# An antibody interface on a YdeE regulator

Our target comes from YdeE, a predicted Bacteroidota transcriptional regulator with an AraC-type DNA-binding domain. The site is a largely helical surface with exposed aromatic side chains, bordered by loops and strands. Our binder is an antibody Fv. Every structure here is modelled, and every effect on binding is a computer's judgment of that model, not a measurement.

The target: METFTLLGPVIRTTNQNGQAAHDIPALWQRFFAENLAAAIPGRVDNAIYCLYTDYETDHTGPYTTLLGCRVEAGTQAPAGMETRTVPAGQYHEIVAKGNLDSGIIYDAWVTIWQSDLPRAFTADFEVYGERAADPADAEVSIFVAVR

The starting antibody: VH: QVQLQESGPGLVKPSETLSLTCTVSGGSIRGLFYYWGWIRQPPGKGLEWIGSIYQGENTNYNPSLKSRVTISVDTSKNQFSLKMNSMTAADTAVYYCAREQIDLRLLKHGRVSMYIDYWGQGTLVTVSS VL: QSALTQPPSVSGAPGQRVAISCTGSSANIGGGIVVHWYQQLPRTAPKLLIYGNSNRPSGVPDRFSGSQSGTSASLVITGLQPEDEADYFCQSIENNNLRLVFGTGTKVTVL

Structure prediction before any mutation:
């Protein structure tokens, strides 16, 4: 997978003590309520990306979440937003299929956490594209960086 | 087949607080692209949005009602609730709970859309002495 | 007090075409803000009829159609049936927030 740039609001969170279970939904709520997708310049596709990166250690430590869009390299982030470069490398794709209301994304992450995947902990991301449009019968790709 | 069912008292005295609960079945209240809302309809009149909640804490209220309204979520019971203080006769209405869908097709194009895909059956609340 | 304006009533004979307007402003229709429609049969809860200006959920007959132009939207019923006698409400959101805005409602009477 080649390098690409994501742009959007960011938070710093952790999976410990349920912190991410509050922080990540709050980021999505801001994204909806402020129509932040429309504020992202230089978009190169019509997907929403949820990026997990800047890991201090692994999934048990602090990390950054960016919720945003893929943009042209060199795009300047508006106030309140940041860019991250998703590095080139090998990624394992997991396709979560089904009813988004049934927790298919979380279940996919539980599977990843329990797996033997040789995770790099560089950048991992969820792609909400055309096939995620019907939440009752959605497909969301999850890309996990591997060594 | 998500189903929503309102429960609570049908009669409230003036100045008292209305408390309603909506029980959600056939789906999770934790859905990423869903808000959970309350709408009311005075007899023979139109629909008025009261407010909505996202995943337990993030609320958005009708400004004309905001000072009197609290919406909350109990995720362990898959329920959300409405409290409305200082009830008057003008608050007599059928109260509906609703699931509000973010339209992901439009969101990915930088457009904002939210609609109600499931309504509760409604419960009549009468404010009378 | 932001509400979308609809005619209070329209009527038609079985088989006829009726149209219901929904008029707003740049703050709540157009410019990326779309309109949804609900049907409320007598003594029942409203039900989603049209979403995203023109999409029909499964089970909604194709005689119901929706459109949006400028700051207005329209619901059209062709081949009017007795069971279409109901109240119809349009709905959008206010710009830059997720506050739902309903239309004033239209009673459709089948003669």
């Amino acid at each position: 997978m080649e390098t690409f740039t994501l742009l959007g609001p960011v938070i710093r969170t952790t999976n410990q003590n349920g912190q991410a279970a509050h922080d990540i939904p709050a980021l999505w709520q801001r994204f909806f309520a402020e129509n932040l997708a429309a504020a992202i310049p230089g978009r190169v596709d019509n997907a929403i990306y949820c990026l997990y990166t800047d890991y201090e250690t692994d999934h048990t430590g602090p990390y950054t979440t960016l919720l945003g869009c893929r943009v042209e390299a060199g795009t300047q982030a508006p106030a309140g937003m940041e860019t991250r470069t998703v590095p080139a490398g090998q990624y394992h794709e997991i396709v979560a299929k089904g009813n988004l209301d049934s927790g298919i994304i979380y279940d996919a992450w539980v599977t990843i956490w329990q797996s033997d995947l040789p995770r790099a902990f560089t950048a991992d991301f969820e792609v909400y594209g055309e096939r995620a449009a019907d939440p009752a019968d959605a497909e969301v790709s999850i890309f996990v960086a591997v060594r | 087949q998500v189903q929503l069912q309102e429960s609570g008292p049908g009669l409230v005295k003036p100045s008292e607080t209305l408390s309603l609960t909506c029980t959600v079945s056939g789906g999770s209240i934790r859905g990423l692209f869903y808000y959970w809302g309350w709408i009311r309809q005075p007899p023979g009149k139109g629909l008025e949005w009261i407010g909505s909640i996202y995943q337990g804490e993030n609320t958005n209220y009708n400004p004309s009602l905001k000072s009197r309204v609290t919406i909350s979520v109990d995720t362990s019971k898959n329920q959300f609730s409405l409290k409305m203080n200082s009830m008057t006769a003008a608050d007599t209405a059928v109260y509906y709970c609703a699931r509000e869908q973010i339209d992901l097709r439009l969101l990915k194009h930088g457009r904002v859309s939210m609609y109600i895909d499931y309504w509760g059956q409604g419960t009549l609340v009468t404010v009378s002495s | 007090q932001s509400a979308l304006t609809q005619p209070p009533s329209v009527s038609g004979a079985p088989g006829q075409r009726v149209a219901i307007s929904c008029t707003g402003s740049s703050a709540n229709i157009g410019g990326g803000i779309v309109v949804h429609w609900y049907q409320q049969l007598p003594r029942t809860a409203p039900k989603l009829l049209i979403y995203g200006n023109s999409n029909r959920p499964s089970g909604v007959p194709d005689r119901f159609s929706g459109s949006q132009s400028g700051t207005s939207a329209s619901l059209v019923i062709t081949g009017l049936q007795p069971e279409d006698e109901a109240d119809y409400f349009c709905q959008s959101i206010e710009n830059n927030n997720l506050r739902l805005v309903f239309g004033t409602g239209t009673k459709v009477t089948v003669l």

Numbering runs sequentially along each chain, without an antibody scheme. Binder residues carry VH or VL; unlabelled residues belong to the target.

At the outset, VH Phe33 lies against Trp28, Phe32, Leu100 and Tyr128. VH Tyr35 hydrogen-bonds to Gln29, and VH Arg99 forms a salt bridge with Asp101.

## CDR-H2 and the tip of CDR-H3

We begin with VH N58I/K108L, and predicted affinity increases greatly. VH Asn58 touches only Gln29, whereas isoleucine also covers Pro25 and Ala26. VH Lys108 has no stable partner, but leucine settles against Asn46, Ala47, Ile48, Gly129 and Glu130, its backbone hydrogen-bonding to Arg43. Burying nonpolar surface plausibly helps, though we cannot divide the credit. We carry both replacements forward.

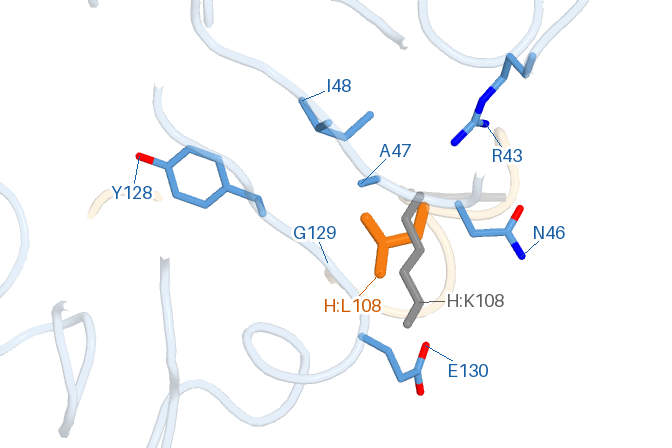
VH K108L near Arg43, Ile48 and Glu130, with the old side chain gray, the new one orange and target residues blue. Throughout, dashed lines are the polar contacts of just the one model drawn; a bond that most other predictions lack is treated as absent in the text.

## CDR-H1 and the aromatic patch

Step two, VH Y34P/Y35R, ranks worse than the best design so far. In CDR-H1, proline keeps VH Tyr34's contact with Asp101 but loses Pro135. Arginine gives up VH Tyr35's hydrogen bond to Gln29 and its packing on Phe32, finding nothing steady instead. A charge may suit this aromatic neighbourhood poorly, or proline may constrain the loop. We keep neither.

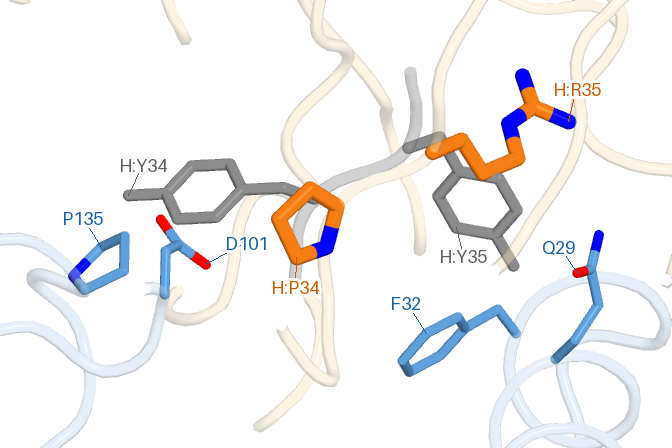
VH Y34P/Y35R with Gln29, Phe32, Asp101 and Pro135.

VH Y34S/Y54F is predicted to be harmless. Serine trades packing on Asp101 and Pro135 for a hydrogen bond to Asp101. In CDR-H2, phenylalanine covers Pro25, Trp28, Gln29 and Phe32 just as tyrosine does, so the hydroxyl looks dispensable. Like any tie, this leaves our design unchanged.

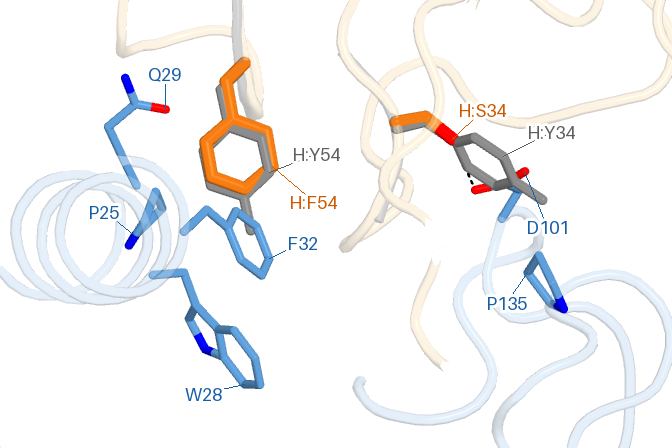
VH Y34S/Y54F with Pro25, Trp28, Phe32 and Asp101.

With VH F33D and VL N96S, we expect a far weaker binder. The variant has no reliable docked arrangement, so we cannot read new contacts. VL Asn96 only grazes Ala33, while VH Phe33 nestles among Trp28, Phe32, Leu100 and Tyr128. Putting a carboxylate in that greasy patch is the likelier culprit, and we drop the pair.

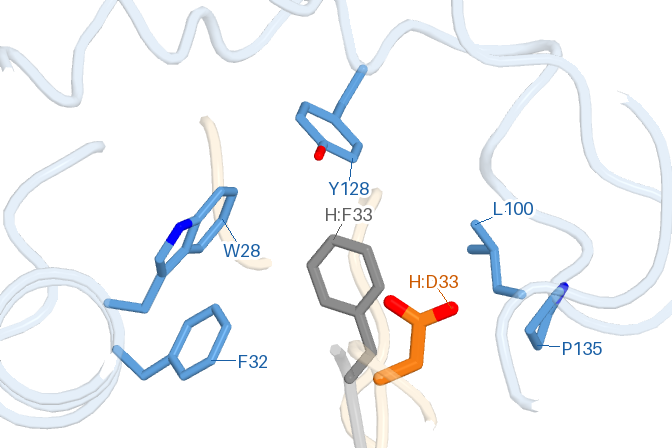
VH F33D, laid onto the earlier design's pose, with Trp28, Phe32, Leu100 and Tyr128.

## Around the rim

Step five, VH L32Q/G110S, leaves predicted affinity about level. Glutamine retains the leucine's contact with Trp28 but loses Tyr128. In CDR-H3, glycine's backbone bond to Asn35 gives way to serine's hydrogen bonds with Arg43 and the Ala37 backbone. Meanwhile, VH Tyr35 loses its bond to Gln29, so gains and losses may cancel.

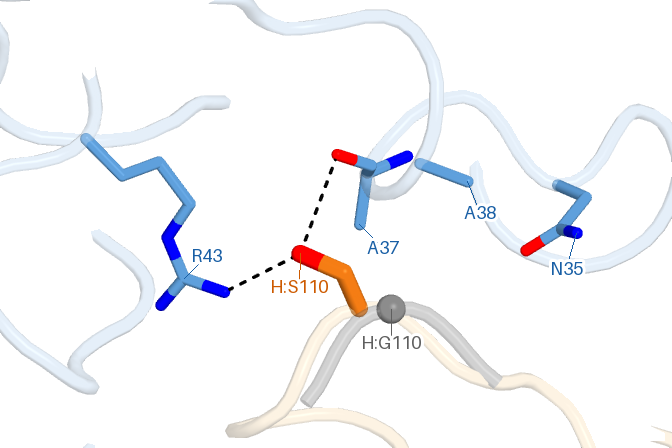
VH G110S with Asn35, Ala37, Ala38 and Arg43.

VH E57I/L104F also ranks about the same. Isoleucine exchanges a hydrogen bond to His22 for packing on His22 and Pro25. The CDR-H3 phenylalanine reaches beyond Ala132 and Ala133 to Ile48 and Tyr128, but VH Phe33 loses Trp28 and Tyr128. Added bulk may simply displace existing packing.

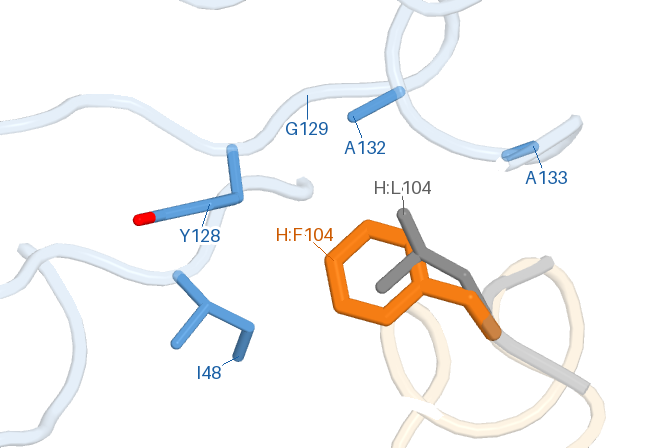
VH L104F with Ile48, Tyr128, Ala132 and Ala133.

Next, VH G27Y with VL L98I makes no real difference to predicted binding. The CDR-H1 tyrosine merely brushes Asp101, as glycine does. In CDR-L3, isoleucine rests on Phe32 and Ala33 like its isomer leucine.

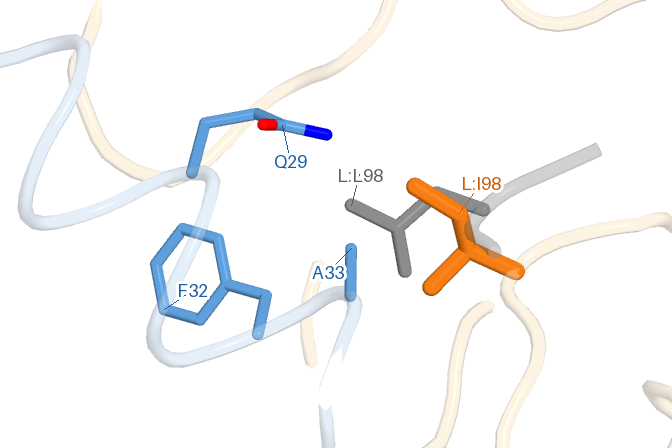
VL L98I with Gln29, Phe32 and Ala33.

VH L32A with VL L98F is predicted to be harmful. Alanine abandons Trp28 and Tyr128 and scarcely reaches Phe32. The VL phenylalanine keeps Ala33 but loses Phe32. Since glutamine and isoleucine were tolerated at these respective positions, too little reach at one or an awkward ring at the other could explain it. Both leucines stay.

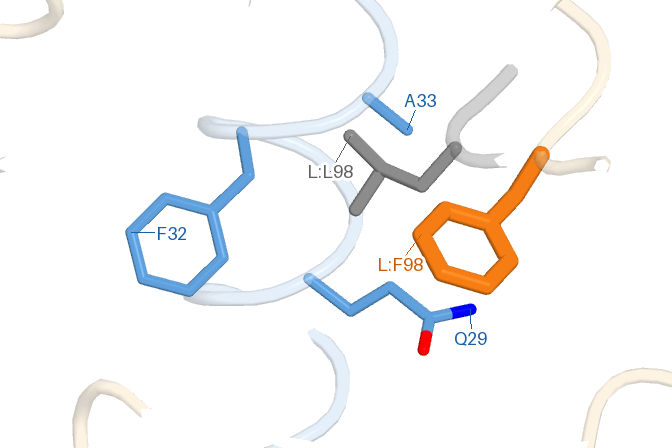
VL L98F with Gln29, Phe32 and Ala33.

Step nine brings VH G56I with VL N96G, and the result is expected to be a stronger binder. VH Gly56, in CDR-H2, has no steady contact; isoleucine lies across His22, Pro25 and Ala26, plausibly covering exposed helix surface. The VL glycine surrenders only a glancing touch on Ala33. Elsewhere, VH Gln101 and VH Leu104 gain Pro135, while VH Tyr35 loses packing, so the effect may be distributed. With both replacements, this becomes the best design so far.

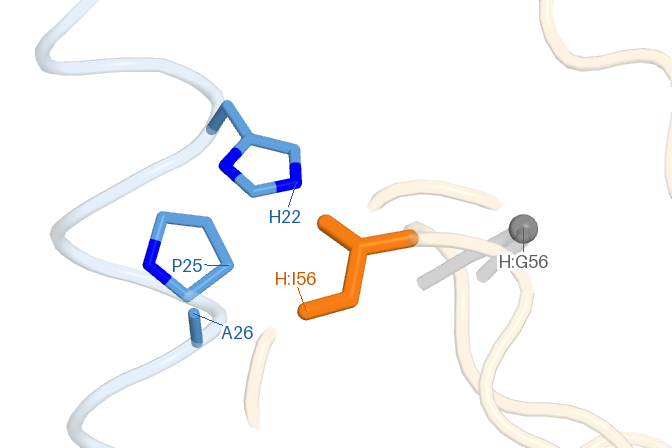
VH G56I with His22, Pro25 and Ala26, the old binder laid onto the new pose.

VH G31N with VL G31A ranks level with that design. Neither glycine holds the target. The CDR-H1 asparagine only skims Leu100 and Asp101, and the CDR-L1 alanine finds no lasting partner, so both seem peripheral.

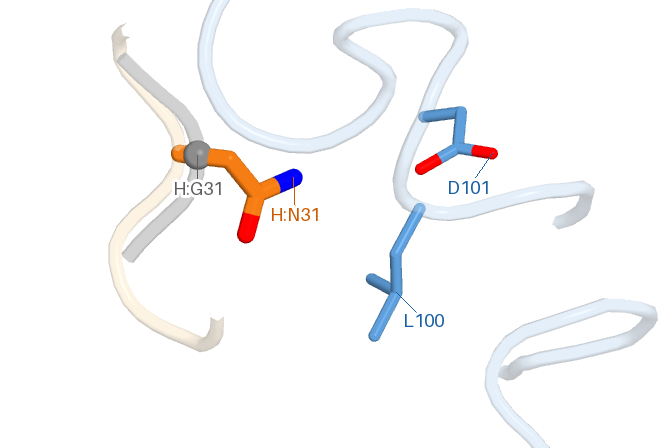
VH G31N with Leu100 and Asp101.

## CDR-H3 and its neighbours

VH Y34L/L108H is predicted to be neutral. Leucine still touches Asp101, without tyrosine's hydrogen bond. Histidine preserves the backbone bond to Arg43 and packing on Gly129, loses Ala47, Ile48 and Glu130, and bonds to the Asn46 backbone. Polar contacts can apparently substitute for some packing here.

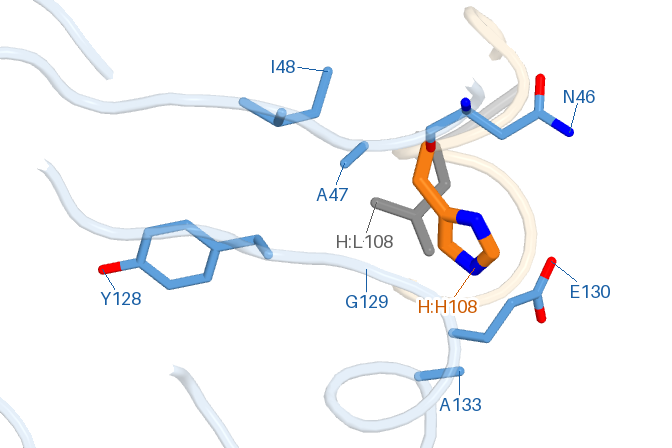
VH L108H with Asn46, Ile48, Gly129 and Glu130.

For VH L104F/L108H, predicted affinity decreases. Phenylalanine keeps Ala133 and trades Pro135 for Tyr128 and Ala132. Histidine again loses Ile48, now bonding to the backbones of Asn46, Tyr128 and Gly129. VH Arg105 and VH His109 lose contacts too. Each replacement appeared earlier in a neutral pair; together, two rings approaching Tyr128 may crowd the loop. We discard them.

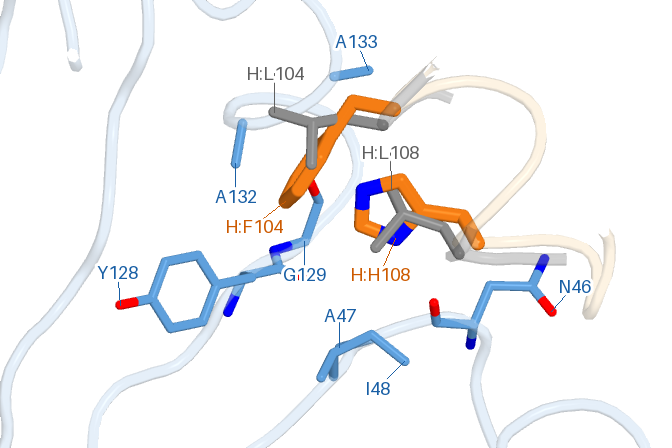
VH L104F/L108H with Asn46, Ile48, Tyr128 and Ala133.

Step thirteen, VH I56T/L104N, ranks about the same as the best design so far. Threonine, branched like isoleucine, still covers His22, Pro25 and Ala26, suggesting that shape matters more than hydrophobicity there. Asparagine holds Ala133 but releases Pro135, at little apparent cost.

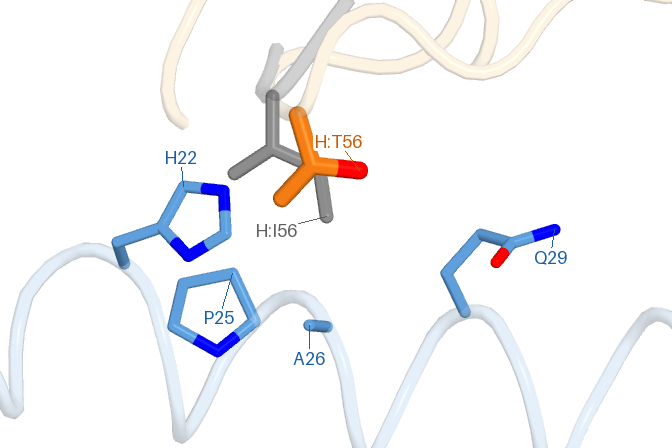
VH I56T with His22, Pro25, Ala26 and Gln29.

## Beside Gln29 and Asp101

VH Y35H/R99I is expected to bind far more weakly. Histidine maintains the hydrogen bond to Gln29 and packs against Gln29 and Phe32. Isoleucine, at the base of CDR-H3, cannot replace arginine's salt bridge to Asp101 and makes no steady contact. VH Ile56 also slips off His22 and Pro25. The lost charge pair is the natural suspect, though it is not tested alone, and we keep the original residues.

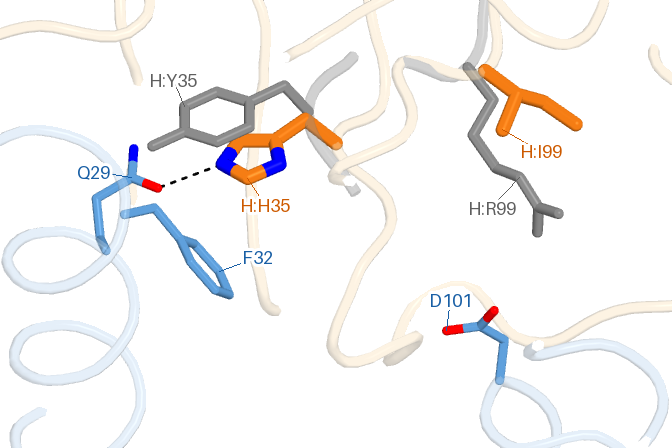
VH Y35H/R99I with Gln29, Phe32 and Asp101.

With VH Y34I/I58K, predicted affinity holds steady. Isoleucine touches Asp101 without tyrosine's hydrogen bond. Lysine packs against Gln29 as VH Ile58 does, perhaps through its aliphatic stem, so that position need not be strictly nonpolar.

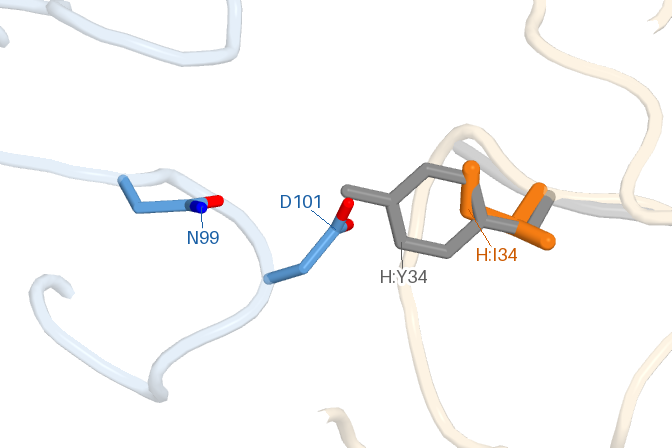
VH Y34I with Asn99 and Asp101.

## What this surface wants

The best design overall carries VH G56I/N58I/K108L and VL N96G. It ranks far better than the start, with a confidently modelled interface.

Its sequence: VH: QVQLQESGPGLVKPSETLSLTCTVSGGSIRGLFYYWGWIRQPPGKGLEWIGSIYQIEITNYNPSLKSRVTISVDTSKNQFSLKMNSMTAADTAVYYCAREQIDLRLLLHGRVSMYIDYWGQGTLVTVSS VL: QSALTQPPSVSGAPGQRVAISCTGSSANIGGGIVVHWYQQLPRTAPKLLIYGNSNRPSGVPDRFSGSQSGTSASLVITGLQPEDEADYFCQSIENGNLRLVFGTGTKVTVL

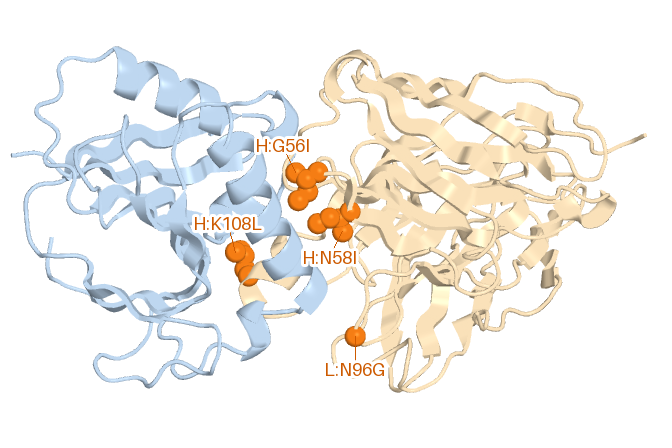
The final complex, target pale blue and binder pale orange, with side chains that differ from the start as orange spheres.

The predictions favor an aromatic ring at VH 33 against Trp28, Phe32, Leu100 and Tyr128, and arginine at VH 99 paired with Asp101. They also favor keeping VH Tyr35 beside Gln29. Around that core, they support a ring at VH 54, a branched side chain at VH 56 over Pro25, a side chain reaching Gln29 from VH 58, and leucine at VH 108 against Ile48. Leucine or isoleucine suits VL 98, and VH 34 accepts serine, leucine or isoleucine as well as tyrosine.

They argue against charge in the aromatic patch, removing the salt bridge, and placing rings at both VH 104 and VH 108. Shrinking VH 32 while enlarging VL 98 is also disfavored. Because every step pairs two replacements, these preferences remain inferences about individual positions.